User: The target is the cell division protein ZapA from Bacteroidota, possibly just one domain of it. Where does this 67-residue minibinder sit on it?

Target: MTQDTLIPVNIVIGDRTYRIKIRPEDEEAVRNTVKVINEKVVEFKTQFSAKDMQDYVAMVLVWYATEQSQQTKSNLDIQAVTDKLLQLESLIDKTTGDIN

Starting binder: SSEDEDEERERLIDAAAERANELADSGDLKAFERARKKFLEKAAGNEELFVAVSIIFIVARQRLLNS

Model: The site combines strands and helices, with a hydrophobic patch around target I11, I13, I20 and L61, bordered by charged R16, K21, R23 and D26. The binder lays helix 3 across the patch, while helix 1 meets target K21 and R23. Every structure and binding outcome here is computed rather than measured. Each step modifies the best design so far, called the template.

User: What happens with E to D at position 47 and A to S at position 52?

Model: Computed binding goes down sharply. In helix 3, binder E47 forms a salt bridge with target R16 and a hydrogen bond with Y18, while binder A52 grazes target R19 and I20. The variant has no reliable pose. The shorter aspartate may not reach its partners, but either change could be responsible.

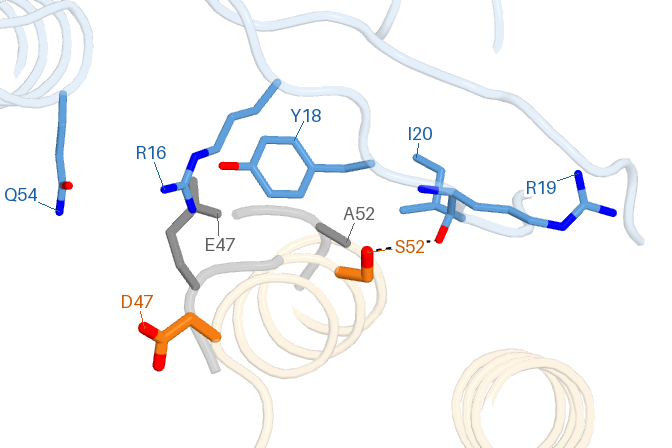
E to D at position 47 and A to S at position 52, with old side chains gray, new ones orange, and target R16, Y18 and R19 blue. Throughout, dashed lines are the polar contacts of just the one model drawn; the discussion ignores those that don't recur across predictions.

User: And R to Q at position 63?

Model: This is predicted to be severely damaging. Binder R63, late in helix 3, pairs with target D26 despite lying near the positive R23. With glutamine the binder cannot be placed confidently, suggesting that the salt bridge outweighs the repulsion.

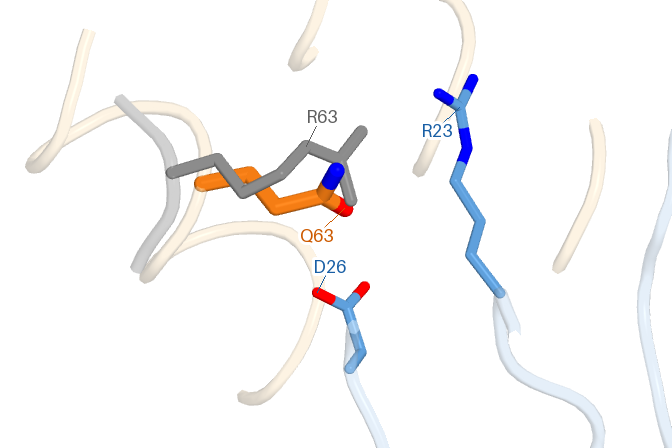
R to Q at position 63, overlaid on the earlier pose beside target R23 and D26.

User: What about E to K at position 33 with R to A at position 63?

Model: The pair badly underperforms in silico. Binder E33 in helix 2 only brushes target S69, whereas alanine at 63 gives up the charge that pairs with target D26. No dependable pose emerges, which fits the previous step, though the lysine may contribute.

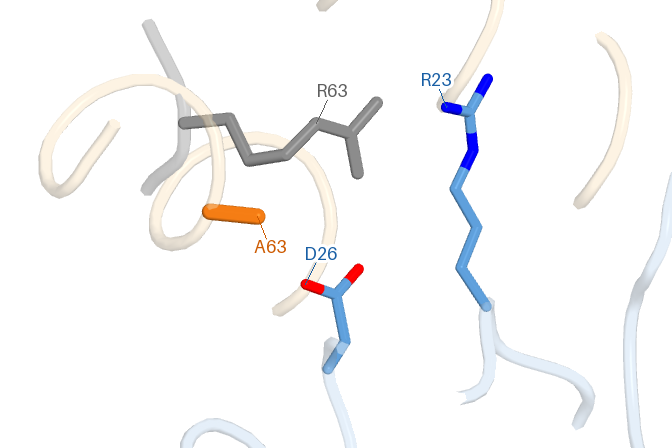
R to A at position 63, overlaid on the earlier pose near target R23 and D26.

User: How about E to Q at position 47 and I to Q at position 55?

Model: They are predicted to diminish binding greatly. Position 47 loses its charge opposite target R16, and binder I55, nestled against target I11, I13 and L61, turns polar. Either could explain why the binder's placement becomes uncertain.

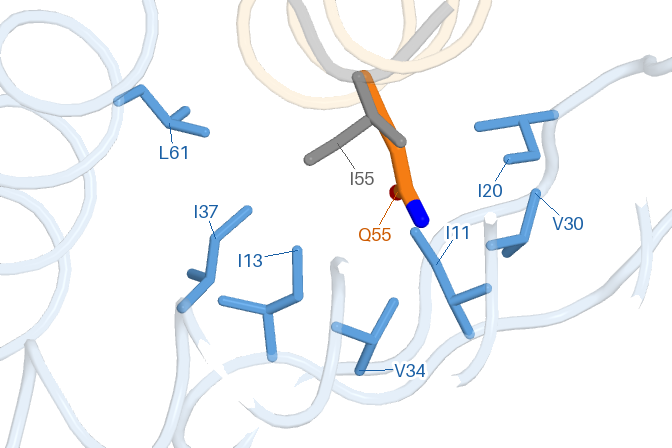
I to Q at position 55, overlaid on the earlier pose among target I11, I13 and L61.

User: What comes of E to K at position 10 and I to L at position 55?

Model: Computed binding goes down steeply. In helix 1, position 10 loses its faint contact with target R19. Binder L55 meets target I11 and I20 instead of I11, I13 and L61, the pose shifts, and binder F50 also leaves target L61. Side-chain shape may matter at 55, although this step does not isolate it.

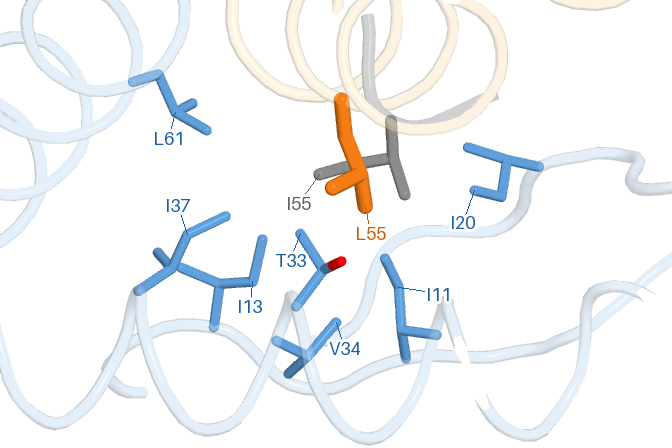
I to L at position 55, with target I11, I13, I20 and L61.

User: And E to R at position 48 with V to I at position 51?

Model: This variant underperforms by a wide margin in silico. Binder E48 skims target Y18, and binder V51 rests against target Y18 and L61. Extra bulk, or a positive charge near target R16, might interfere, but there is no trustworthy pose to check.

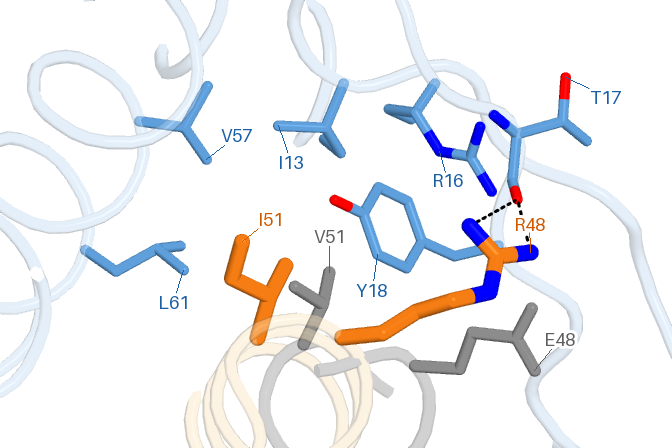
V to I at position 51 and E to R at position 48, near target R16, Y18 and L61.

User: What about N to R at position 21 and D to S at position 25?

Model: Together they are predicted to be highly damaging. Both helix 1 residues face target R23, N21 through packing and D25 through a salt bridge. Removing an acid and adding a base plausibly repels that arginine, and no convincing pose remains.

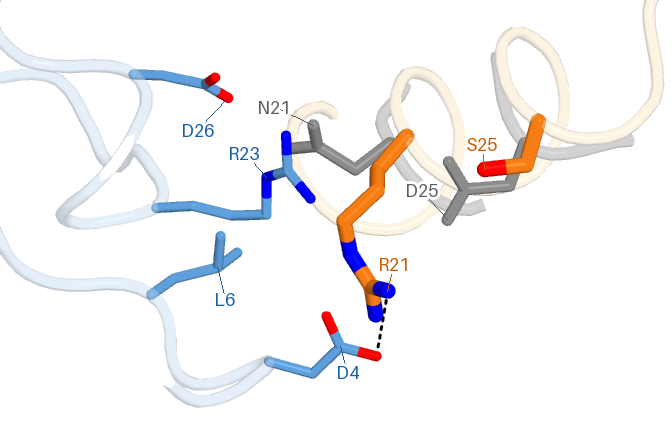
N to R at position 21 and D to S at position 25, around target D4, R23 and D26.

User: How does I to L at position 55 fare with R to F at position 63?

Model: Computed binding goes far down. Leucine reshapes a contact with the hydrophobic patch, and phenylalanine cannot form a salt bridge with target D26. The pose is unresolved, and the two effects cannot be separated.

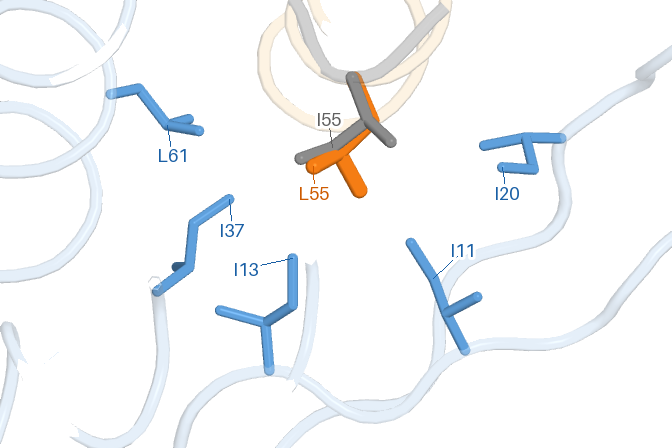
I to L at position 55, overlaid on the earlier pose by target I11, I13 and L61.

User: And E to D at position 10 with A to V at position 60?

Model: This pair is predicted to boost binding, and the variant becomes the template. Binder D10 no longer brushes target R19, while V60 in helix 3 just reaches target D26, where alanine had no steady contact. Binder V59 gains packing against target T33, and binder R63 trades packing against target R23 for a salt bridge with E25. Binder L65 leaves target Q68. Better charge pairing may explain the gain, but neither change earns sole credit.

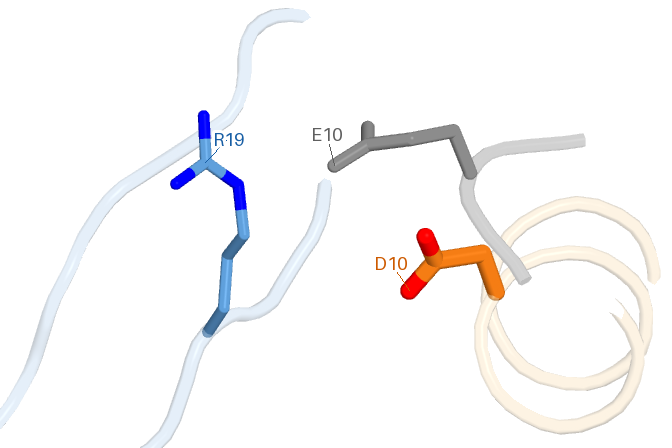
E to D at position 10, beside target R19.

User: What does R to E at position 63 do?

Model: It is predicted to diminish binding drastically. The salt bridges with target E25 and D26 give way to an acid pressed against D26, so repulsion is the likely cause. Binder Q62 also loses its hydrogen bond to target T33, while binder N21 gains one to target R23.

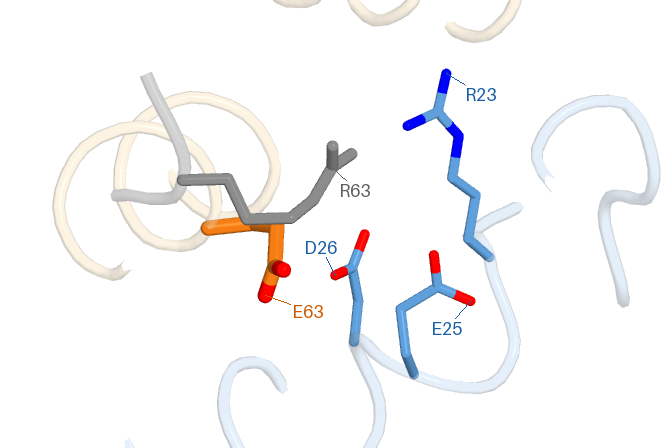
R to E at position 63, with target R23, E25 and D26.

User: And R to G at position 61?

Model: The variant outperforms the template in silico and replaces it. Binder R61 in helix 3 lies against target Q68 and hydrogen-bonds to its backbone, whereas glycine hardly meets it. Binder I58 loses packing against Q68 too, and the bond from binder Q62 to target T33 goes. However, helix 2 engages, with L29 and K30 against target L76 and E33 against target S69. Removing the long side chain may let these helices settle together.

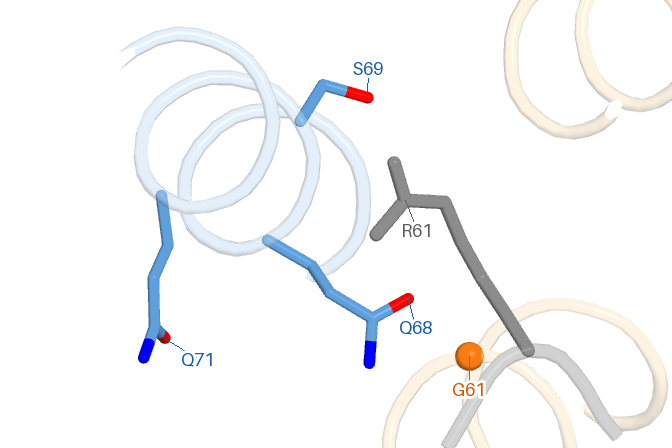
R to G at position 61, near target Q68, S69 and Q71.

User: What about L to R at position 29 and R to Q at position 63?

Model: Computed binding goes down. Binder R29 keeps leucine's contact with target T72 but loses the hydrophobic L76, and binder Q63 forfeits the salt bridges to target E25 and D26. Binder K30 and E33 also lose contacts, although F50 reaches target I92. Both changes plausibly contribute.

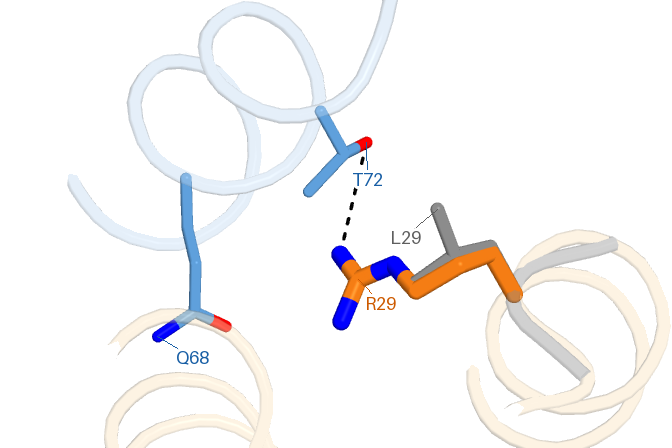
L to R at position 29 near target Q68 and T72, with the old binder overlaid on the new pose.

User: How about E to K at position 47?

Model: The reversal is predicted to be damaging. Lysine abandons target R16, Y18 and Q54 for a salt bridge with target D55, and binder D10 pairs with target R19. These new pairs apparently cannot replace glutamate's combination of charge, hydrogen bonding and packing.

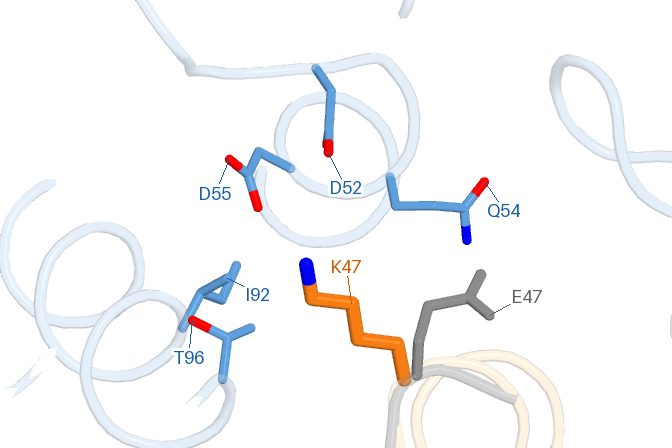
E to K at position 47 near target Q54 and D55, with the old binder overlaid on the new pose.

User: And V to I at position 51 with I to T at position 58?

Model: They underperform heavily in silico. Binder I51 adds target V57 to its contacts, and binder T58 retains the packing against target Y64 and the backbone hydrogen bond to Q68, so local contacts do not explain the drop. It may reflect helix 2 loosening, as K30 and E33 lose contacts with target L76, S69 and T72.

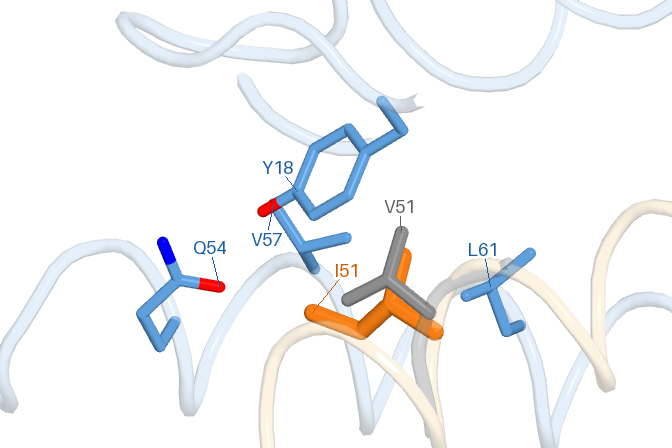
V to I at position 51 near target Y18, V57 and L61, with the old binder overlaid on the new pose.

User: What follows from D to Y at position 14 and E to K at position 48?

Model: These are predicted to be tolerated, with binding about level, so the template stays. In helix 1, position 14 exchanges a salt bridge with target K21 for packing against target L6, perhaps an even trade. Position 48 still only skims target Y18.

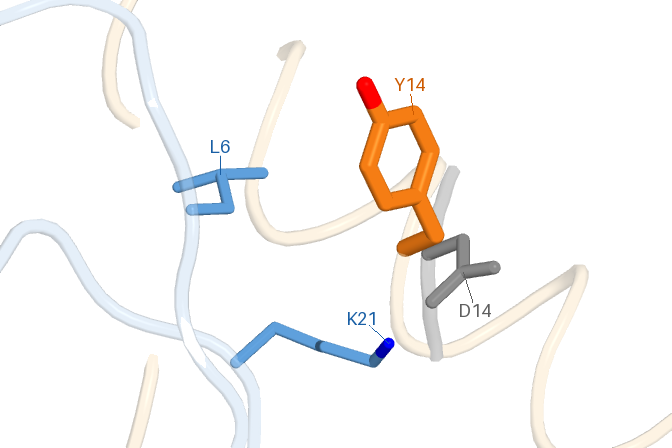
D to Y at position 14, with target L6 and K21.

User: And R to Q at position 36?

Model: This change is predicted to diminish binding. Binder R36 in helix 2 hydrogen-bonds to target Q68, while the shorter glutamine merely grazes target A65. Binder Q62 regains its bond to target T33, but binder E33 loses contacts with target S69 and T72, suggesting that arginine helps seat helix 2.

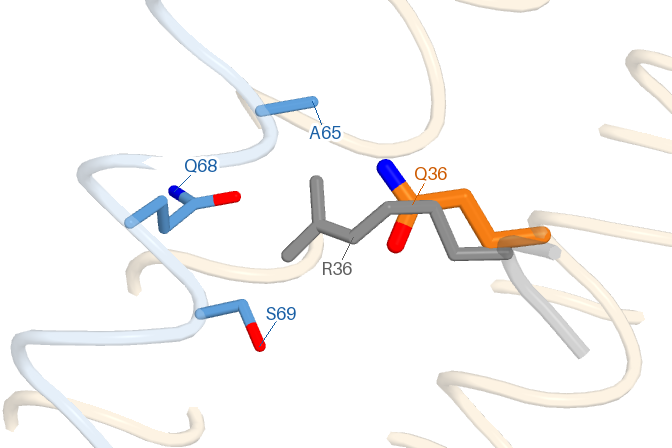
R to Q at position 36, beside target A65, Q68 and S69.

User: What about D to T at position 14 and A to S at position 52?

Model: The combination is predicted to be advantageous, and both changes enter the template. Binder T14 hydrogen-bonds to target K21, whose salt bridge passes to binder D10. The hydroxyl of binder S52 turns a glancing contact into a hydrogen bond with the backbone of target R19, and binder I55 gains target I20. Small hydroxyl groups seem to suit this strand, though their separate effects are unknown.

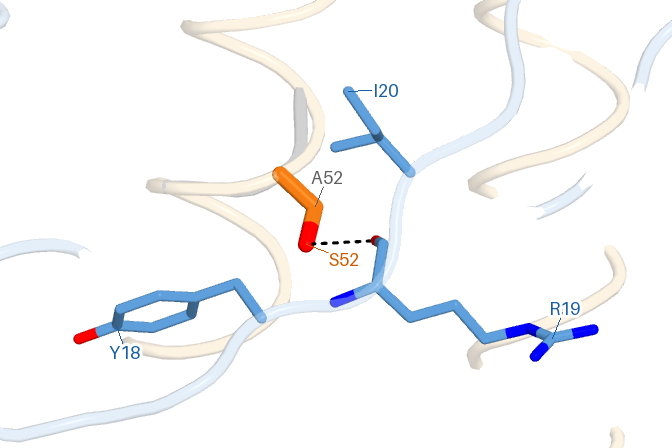
A to S at position 52, alongside target Y18, R19 and I20.

User: And R to T at position 36?

Model: Computed binding goes down markedly. Threonine loses the hydrogen bond to target Q68 and finds no lasting partner. Binder L29 leaves target T72 and binder I55 leaves target L61, despite new hydrogen bonds from binder Q62. As with glutamine, arginine's reach or charge seems to be missed.

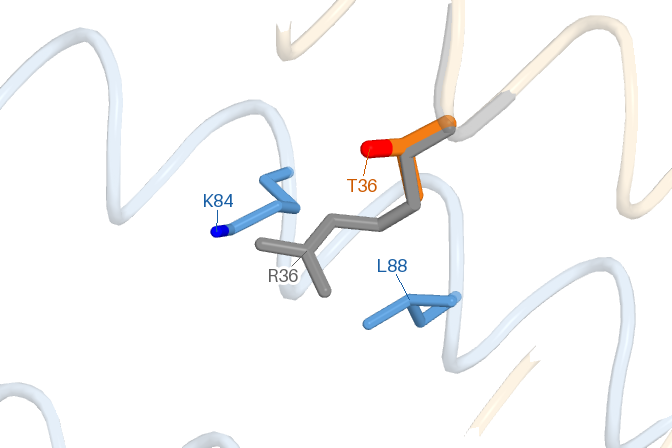
R to T at position 36 with target K84 and L88, the old binder overlaid on the new pose.

User: Which design comes out best overall?

Model: The template carrying D10, T14, S52, V60 and G61 far outperforms the start in silico, with a confidently predicted interface.

Its sequence is: SSEDEDEERDRLITAAAERANELADSGDLKAFERARKKFLEKAAGNEELFVSVSIIFIVVGQRLLNS

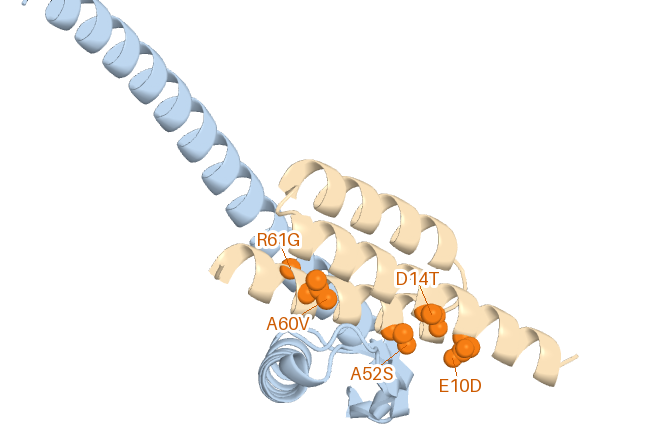
The whole final complex, with the target pale blue, the binder pale orange and side chains that differ from the start as orange spheres.

User: What does this target want from a binder?

Model: The predictions favor a hydrophobic face on helix 3, with binder F50, V51, I55, I56, I58 and V59 covering target I11, Y18, I20, V30, L61 and Y64. Matched charges flank it: glutamate at 47 for target R16, arginine at 63 for target E25 and D26, and probably an acid at 25 for target R23.

They also favor glycine over arginine at 61, with binder L29, K30, E33 and the long R36 meeting the target helix from Q68 to L76. Small hydroxyl side chains at 14 and 52, favored as a pair, bond to target K21 and the R19 backbone.

The clearest things to avoid are replacing binder R63 or R36 and reversing the charge at 47. Even conservative swaps at 51 and 55 look risky in the predictions, although they appear only alongside other changes.